Fitting an antibody to a charged face of a bacterial mRNA interferase

The chemical problem at this site on a bacterial mRNA interferase is that acidic and basic side chains lie close together among loops, strands and a helix. An antibody Fv has to accommodate both charges and repay the polar groups it strips of water. All structures and binding outcomes here are computed, not measured.

Target sequence: MRSRPQRGDIWDIDFGRPSGHEQGAGMRPGLVISTDDFNNSGAGLVIVAPLTTAQRGYPSRVKVRAGDSGLRETSWAAVEHLRSLSLLRLRNHRGIVDRAVLNEIERVLDLLLFDHSASE

Starting Fv: VH: DVQLQESGPSLVKPSQTLSLTCSVTGDSISYYYWSWIRKFPGNRLEYMGYVAPRGSTAYNPSLKSRISITRDTSKNQYYLDLNSVTTEDTATYYCANDYYGYWGQGTLVTVSA VL: DIVLTQSPATLSVTPGNSVSLSCRASQSVGNMLHWYQQKSHESPRLLIKAISQRMSGIPSRFSGSGSGTDFTLSINSVETEDFGMYFCQQDLGDISTFGGGTKLEIK

Predicted structure:
């Protein structure tokens, strides 16, 4: 069992619920995209992209196959829904993604977060 | 640069197992998903299945118990075994990298008595 | 199975003219639609990923468009090196399917 989240990990994550809800009702898989330096920084945080089975034509969603990921079916990392979360919300390690997924995440982050319109 | 090359027999008899090797150079097979795809006479393409970096597999349901995809990371190779072949398995077989969309040169395998 | 229907089966064109190749899916594939080129005696080559993302090294005369079930590969000012087979692929799940191909040939 991995005791410390790493970039490229898929974990079951408690995304939280209003007061009074059962803990497991908000449990969904998420992909850790923050660097290992940040994950170990003492801030107690990770940055994740939640996983969904719905692609919906969004260019910001990155395909994650069921293979090594520990997912039951092909899913998509919703990079447009980045979240900063407490490490304590990460419950169970599911698996990992391959280098292609991380490269595609970086491409999508570049498109979402960096303004290229001023480039000459 | 990643390069893929198929090798194996060009002729297989019905009921035998078709066995092919994909040799990969330029990167480690442990970084990506790797697939087998075949092209039948008449240009119909069929995705056969993949092997993941750590060895997990997925197969086309049409091939079910007949197909096996395995790998040897020390040789940087992955393999196709297709059991109980018939003449309808005659095709050009390609290995491919799923992320970059690179295919090997392809190898024609004819199934005949 | 998701069926991809490509049309026309063969397209004859004089170099310098522009063409459009059609791919229609039997159900929505989101943006998980890709285009390959295969020239004579060569391996298939990924041209365009996710409807419209041109791969590195692919000339700007190639472009992709469409959504849902109807997709188009456009080649602006066809050059002699463009002749060959073109295939669309969907990969919404773990196992993908391909169209039947369009042969682009010199008129």
């Amino acid at each position: 069992m991995r005791s410390r989240p790493q970039r490229g990990d898929i974990w079951d994550i408690d995304f939280g619920r209003p007061s009074g809800h059962e803990q497991g009702a908000g449990m969904r898989p998420g992909l850790v995209i923050s660097t290992d330096d940040f994950n170990n920084s003492g801030a107690g945080l990770v940055i994740v992209a939640p996983l969904t089975t719905a692609q919906r034509g969004y260019p910001s969603r990155v395909k994650v196959r069921a293979g090594d990921s520990g997912l039951r079916e092909t899913s998509w990392a919703a990079v447009e829904h980045l979240r900063s979360l407490s490490l304590l919300r990460l419950r169970n390690h599911r698996g990992i993604v391959d280098r292609a997924v991380l490269n595609e995440i970086e491409r999508v982050l570049d498109l979402l977060l960096f303004d290229h319109s001023a480039s000459e | 640069d990643v390069q893929l090359q198929e090798s194996g027999p060009s002729l297989v008899k019905p009921s035998q197992t078709l066995s092919l090797t994909c040799s990969v150079t330029g990167d480690s097979i442990s970084y990506y998903y790797w697939s087998w795809i075949r092209k039948f006479p008449g240009n119909r393409l069929e995705y056969m299945g993949y092997v993941a970096p750590r060895g997990s597999t997925a197969y086309n349901p049409s091939l079910k118990s007949r197909i096996s995809i395995t790998r040897d990371t020390s040789k940087n190779q992955y393999y196709l075994d297709l059991n109980s072949v018939t003449t309808e398995d005659t095709a050009t077989y390609y290995c491919a990298n799923d992320y970059y969309g690179y295919w090997g040169q392809g190898t024609l395998v004819t199934v005949s008595a | 199975d998701i069926v991809l229907t490509q049309s026309p089966a063969t397209l004859s064109v004089t170099p310098g003219n522009s063409v459009s190749l059609s791919c229609r899916a039997s159900q929505s594939v989101g943006n998980m639609l890709h285009w390959y080129q295969q020239k004579s005696h060569e391996s298939p080559r990924l041209l365009i990923k996710a409807i419209s993302q041109r791969m590195s090294g692919i000339p700007s005369r190639f472009s992709g468009s469409g959504s849902g079930t109807d997709f188009t590969l456009s080649i602006n000012s066809v050059e002699t090196e463009d002749f060959g087979m073109y295939f669309c692929q969907q990969d919404l799940g773990d196992i993908s399917t391909f169209g039947g191909g369009t042969k682009l040939e010199i008129k």

Numbering is sequential along each chain, not by an antibody scheme. Each mutant is made from the running best and compared with it.

Heavy-chain Tyr99 to Ile lowers predicted binding sharply. The CDR-H3 tyrosine lies against Ala100 in the target's helix, whereas the mutant cannot be placed reliably at all. A shorter, branched side chain may be a poor substitute for the ring, and the tyrosine stays.

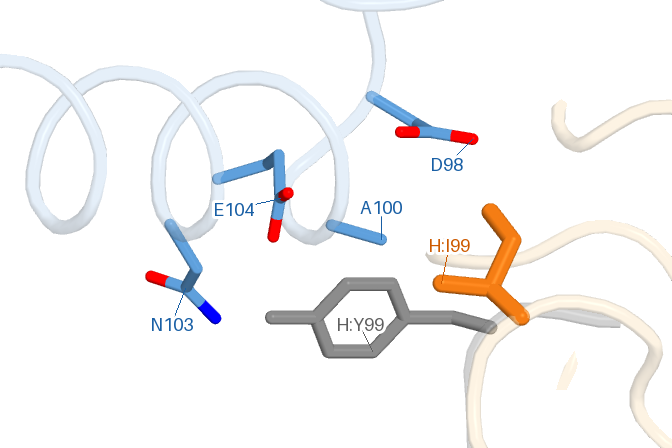
Heavy-chain Tyr99 to Ile, with the old side chain gray, the new one orange, and target Asp98, Ala100, Asn103 and Glu104 blue. Dashes in these pictures mark polar contacts in a single prediction; the text goes by what most predictions agree on, which may be fewer bonds.

With heavy-chain Tyr100 changed to Glu, predicted binding improves. The tyrosine only grazes target Asn103, while the glutamate settles against target Ala100. Nearby, heavy-chain Tyr33 gains a backbone hydrogen bond to target Asp98, and light-chain Asp94 meets target Arg65 as heavy-chain Asp98 draws back from it. The slimmer side chain may let the interface reseat. This becomes the running best.

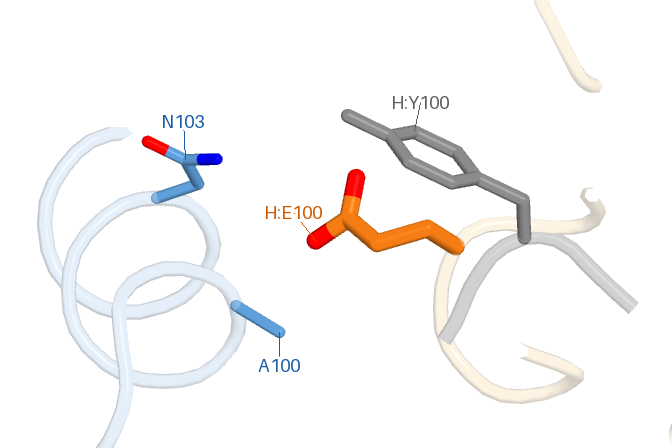
Heavy-chain Tyr100 to Glu, beside target Ala100 and Asn103.

For heavy-chain Tyr32 to Asp, the computed verdict is much worse. This CDR-H1 ring rests against target Arg99 and Ala100, and without it no dependable complex emerges. An acid near arginine sounds attractive, but it probably cannot replace the ring's broad surface.

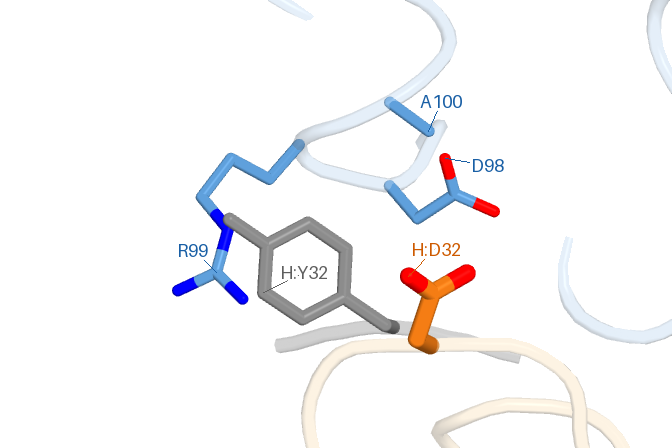
Heavy-chain Tyr32 to Asp, beside target Asp98, Arg99 and Ala100.

Carrying heavy-chain Tyr50 to Phe, the antibody is predicted to bind more weakly. The CDR-H2 ring still leans on target Arg65, but the hydrogen bond to the target's Gly67 backbone goes with the hydroxyl. Light-chain Asp94 also loses target Arg65 and Ala66, suggesting that the hydroxyl helps hold this loop in register.

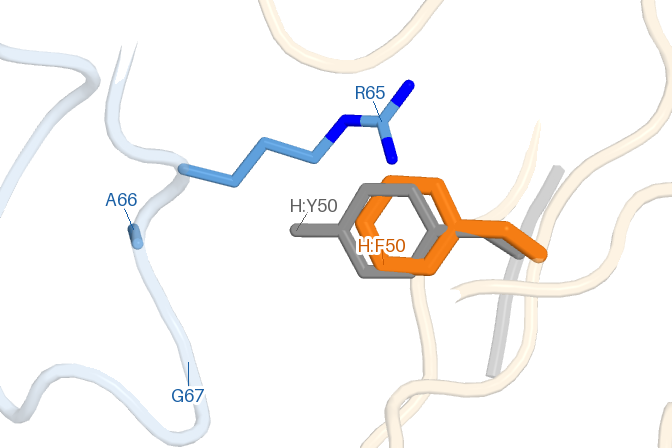
Heavy-chain Tyr50 to Phe, beside target Arg65, Ala66 and Gly67.

According to the model, heavy-chain Ser56 to Gly decreases binding. The CDR-H2 serine touches target Gly67 and hydrogen-bonds to target Asp68, while glycine offers only a backbone bond to Asp68. A small hydroxyl seems well suited to this acidic turn.

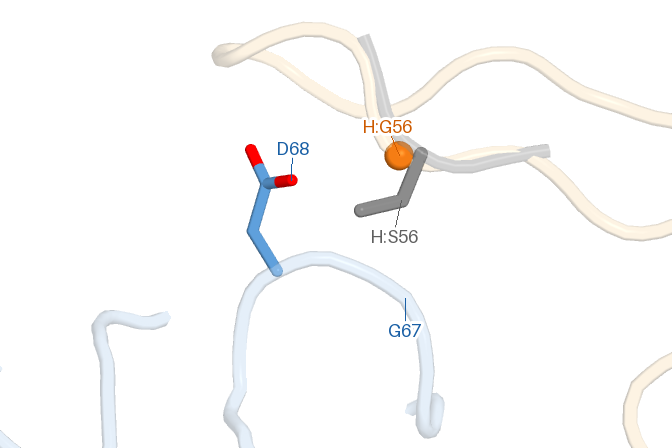
Heavy-chain Ser56 to Gly, beside target Gly67 and Asp68.

On changing heavy-chain Asp98 to Ser, predicted binding goes down. Either CDR-H3 side chain only brushes target Arg65, so direct contacts explain little. The negative charge may help at a distance, and the mutant also loses the bond from light-chain Gln53 to target Arg107.

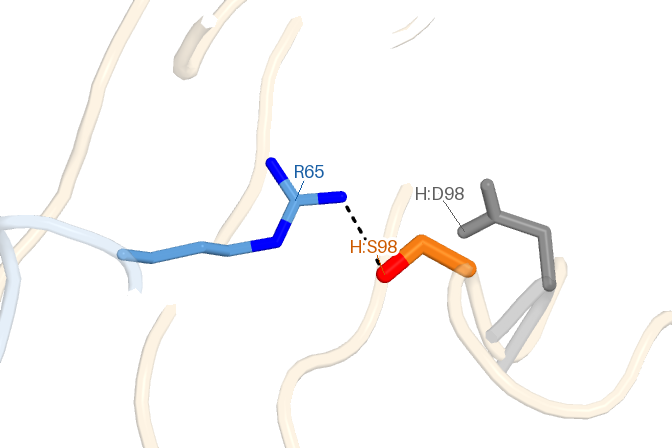
Heavy-chain Asp98 to Ser, beside target Arg65.

With light-chain Asn31 changed to Tyr, modelled binding deteriorates badly. The CDR-L1 asparagine hydrogen-bonds to target Gln55 and sits against target Gly57. The mutant has no trustworthy placement, perhaps because a ring is too large for so close an approach to the loop.

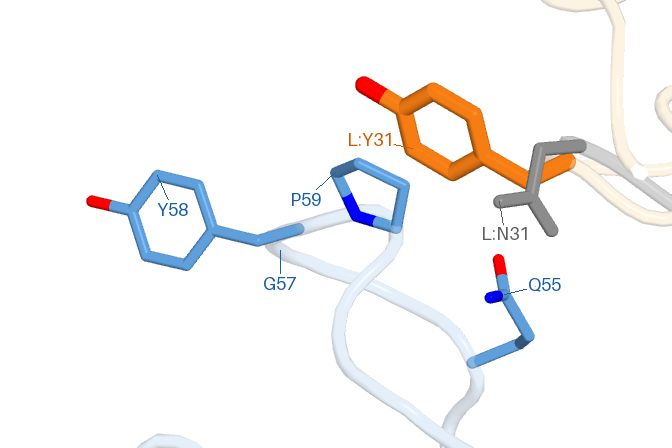
Light-chain Asn31 to Tyr, beside target Gln55, Gly57, Tyr58 and Pro59.

For heavy-chain Arg54 to Lys, the prediction is better binding. Both CDR-H2 residues lie against target Asp68 and Ile96 and bond to Asp68 through their backbone. The visible gain is at heavy-chain Ser56, which adds packing and a backbone bond to Asp68. Lysine keeps the charge, and its smaller tip may let the loop settle closer. The change is carried forward.

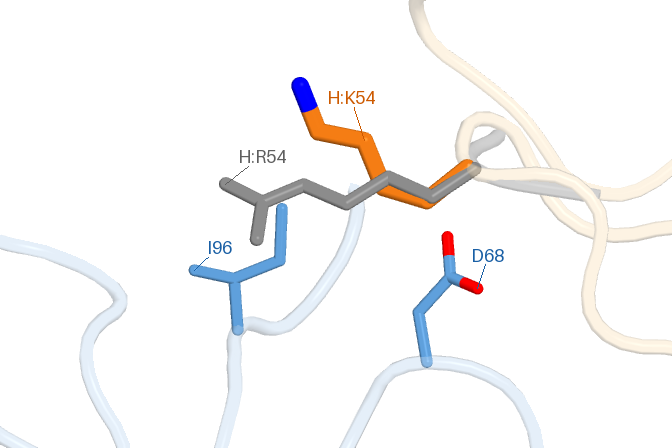
Heavy-chain Arg54 to Lys, beside target Asp68 and Ile96.

Carrying heavy-chain Glu100 back to Tyr, the antibody is expected to be a weaker binder. The glutamate's contact with target Ala100 disappears, and the ring finds no lasting partner. Heavy-chain Tyr99 also loses its bond to the target's Lys63 backbone and its contact with Arg65, so Glu100 may work partly by positioning its neighbour.

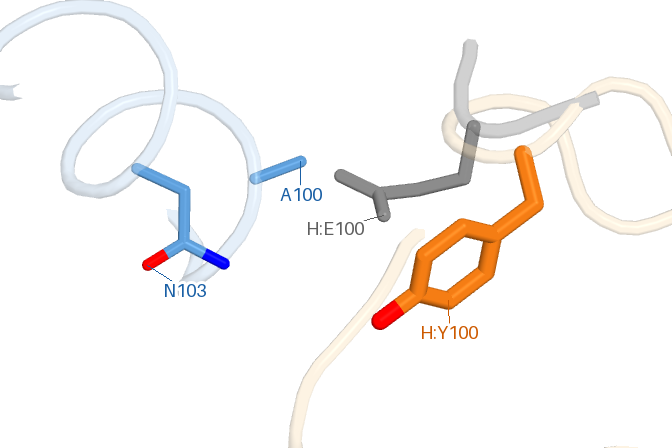
Heavy-chain Glu100 to Tyr, beside target Ala100 and Asn103.

In the model, heavy-chain Tyr32 to Phe greatly decreases binding. The ring still covers target Arg99 and Ala100, so local contacts do not explain the drop. The losses appear elsewhere, including the bond from heavy-chain Tyr99 to the target's Lys63 backbone. Taken with the aspartate mutant, this suggests that ring and hydroxyl both matter.

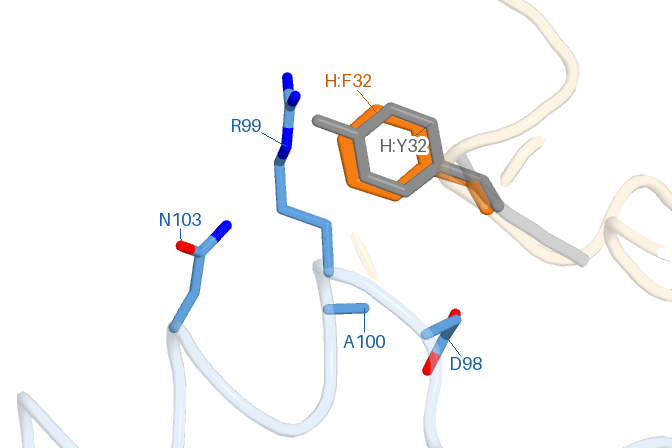
Heavy-chain Tyr32 to Phe, beside target Asp98, Arg99, Ala100 and Asn103.

On changing light-chain Gly93 to Ser, predicted binding falls steeply. The CDR-L3 glycine bonds to target Lys63 through its backbone, whereas serine hardly reaches that residue. Heavy-chain Tyr50 loses target Gly67 too. The loop may need a conformation, or a closeness, that glycine allows.

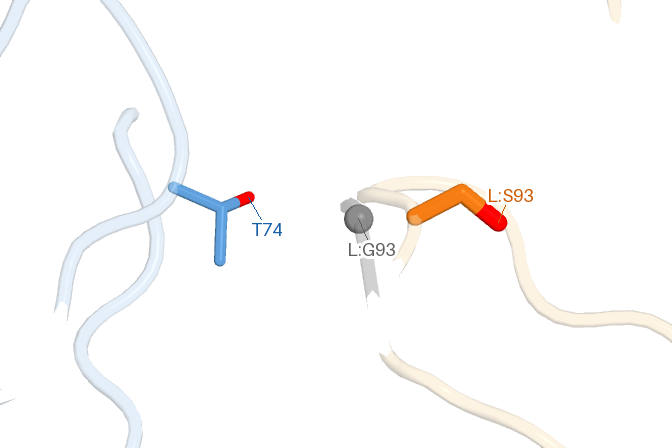
Light-chain Gly93 to Ser, beside target Thr74.

With heavy-chain Ala52 changed to Pro, predicted binding is far poorer. The alanine tucks against target Asp68, and the proline mutant yields no convincing complex. Proline removes a backbone NH and would sit directly before heavy-chain Pro53, which could distort CDR-H2.

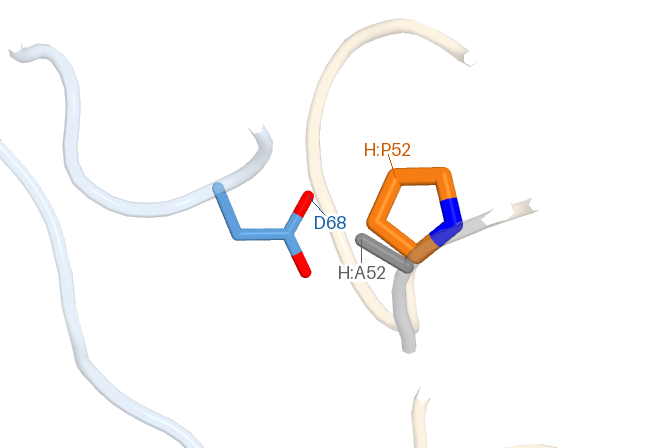
Heavy-chain Ala52 to Pro, laid onto the earlier design's pose beside target Asp68.

For heavy-chain Tyr99 to Glu, the computed result is worse. By now the tyrosine spans target Lys63, Arg65 and Ala100 and bonds to the Lys63 backbone. Glutamate forms a salt bridge with Arg65 but gives up the rest and brings its charge near target Asp98. The ion pair apparently does not cover those costs.

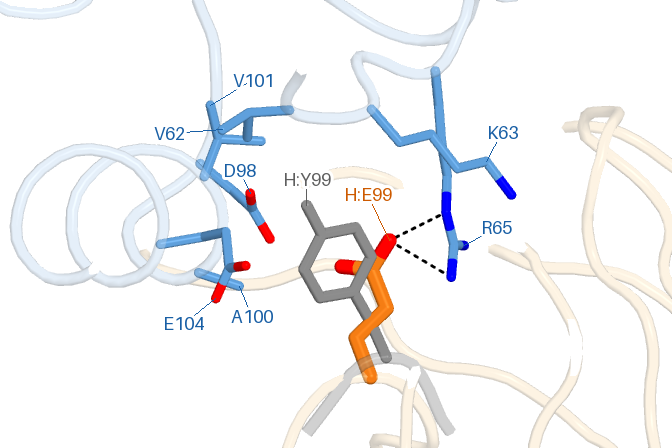
Heavy-chain Tyr99 to Glu, beside target Lys63, Arg65, Asp98 and Ala100.

Carrying heavy-chain Tyr33 to Ser, the antibody is predicted to bind more strongly. The CDR-H1 tyrosine touches target Arg65, Gly67 and Asp98 and bonds to the Asp68 backbone. Serine keeps just the backbone bond to Asp98 and adds a side-chain bond to it, while heavy-chain Ala52 now reaches target Gly67. Removing the ring probably relieves crowding. This becomes the running best.

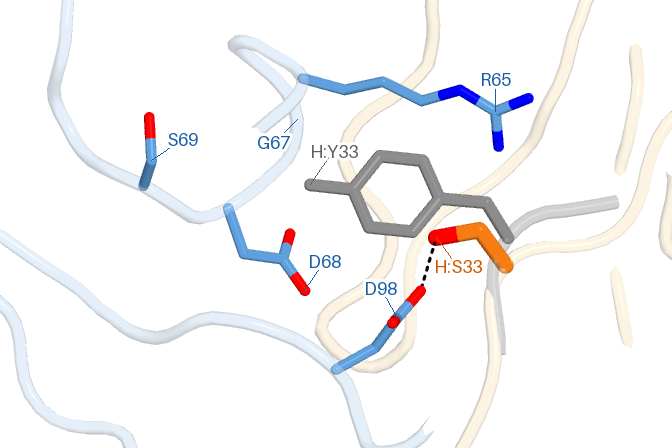
Heavy-chain Tyr33 to Ser, beside target Arg65, Gly67, Asp68 and Asp98.

According to the model, heavy-chain Tyr99 to Phe weakens binding. The ring keeps target Ala100 and picks up Glu104, but loses Lys63, Arg65 and Val101, along with the bond to the Lys63 backbone. Isoleucine, glutamate and phenylalanine all fall short, which suggests a need for a ring anchored by its hydroxyl.

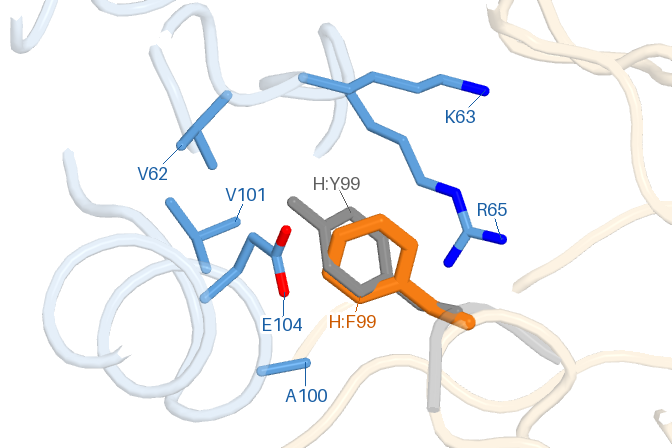
Heavy-chain Tyr99 to Phe, beside target Lys63, Arg65, Ala100, Val101 and Glu104.

On changing heavy-chain Tyr31 to Phe, predicted binding stays about the same. Both CDR-H1 residues lie along target Arg99 and make a backbone-to-backbone hydrogen bond with it. Neither interaction appears to need the hydroxyl. The running best keeps its tyrosine.

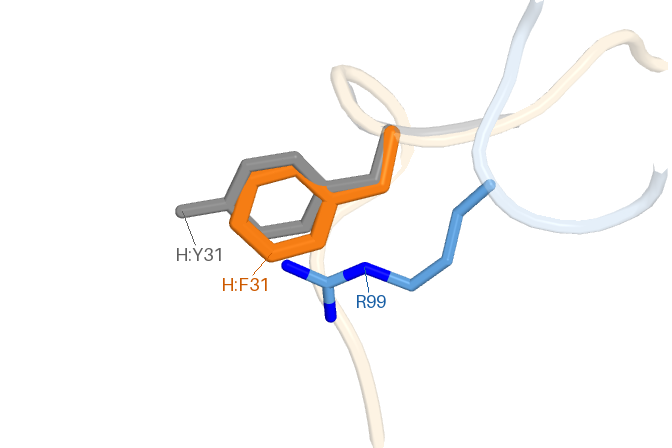
Heavy-chain Tyr31 to Phe, beside target Arg99.

With heavy-chain Ala52 changed to Leu, modelled binding deteriorates markedly. Alanine fits against target Gly67 and Asp68, while leucine meets Arg65 and Asp68. Despite some new contacts nearby, heavy-chain Tyr50 loses target Gly67 and heavy-chain Ser33 loses its side-chain bond to target Asp98. As with proline, the likely lesson is that this spot tolerates little beyond a methyl group.

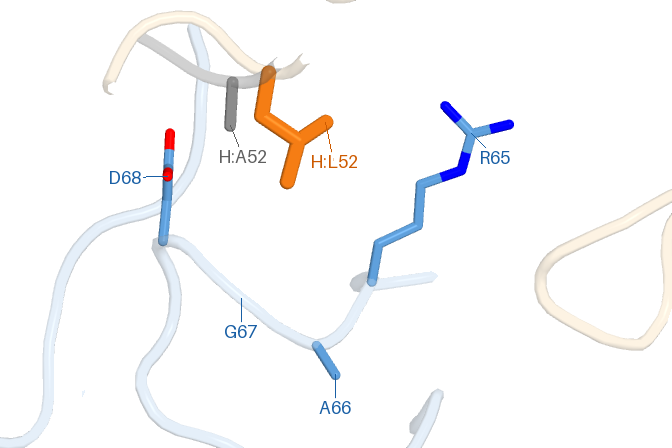
Heavy-chain Ala52 to Leu, beside target Arg65, Ala66, Gly67 and Asp68.

The best design overall carries heavy-chain Tyr100 to Glu, Arg54 to Lys and Tyr33 to Ser, with the light chain unchanged. It is predicted to bind far better than the start, through a confidently modelled interface.

Final Fv: VH: DVQLQESGPSLVKPSQTLSLTCSVTGDSISYYSWSWIRKFPGNRLEYMGYVAPKGSTAYNPSLKSRISITRDTSKNQYYLDLNSVTTEDTATYYCANDYEGYWGQGTLVTVSA VL: DIVLTQSPATLSVTPGNSVSLSCRASQSVGNMLHWYQQKSHESPRLLIKAISQRMSGIPSRFSGSGSGTDFTLSINSVETEDFGMYFCQQDLGDISTFGGGTKLEIK

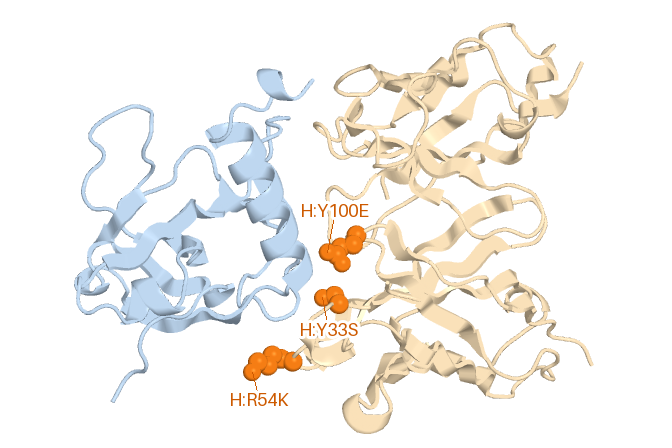
The whole final complex, with the target pale blue, the antibody pale orange, and side chains that differ from the start as orange spheres.

Along the target's helix, the predictions favor tyrosine at heavy-chain 32, over Arg99 and Ala100, and at heavy-chain 99, reaching across to the target's Lys63 backbone. Heavy-chain 31 accepts Tyr or Phe. Glutamate is preferred at heavy-chain 100, where it finally bonds to target Asn103, and aspartate at heavy-chain 98, which ends up salt-bridged to target Arg65.

Around target Gly67, Asp68 and Asp98, they favor a compact, largely polar heavy-chain surface of Ser33, Ala52, Lys54 and Ser56, flanked by the hydroxyl of Tyr50. On the light chain they favor Asn31 at target Gln55 and Gly93 at target Lys63, alongside the untested salt bridge from light-chain Asp91 to that lysine. They argue against extra bulk where the loops meet closely, proline at heavy-chain 52, trading the helix-facing tyrosines for acids, and removing the hydroxyls at heavy-chain 32, 50 and 99.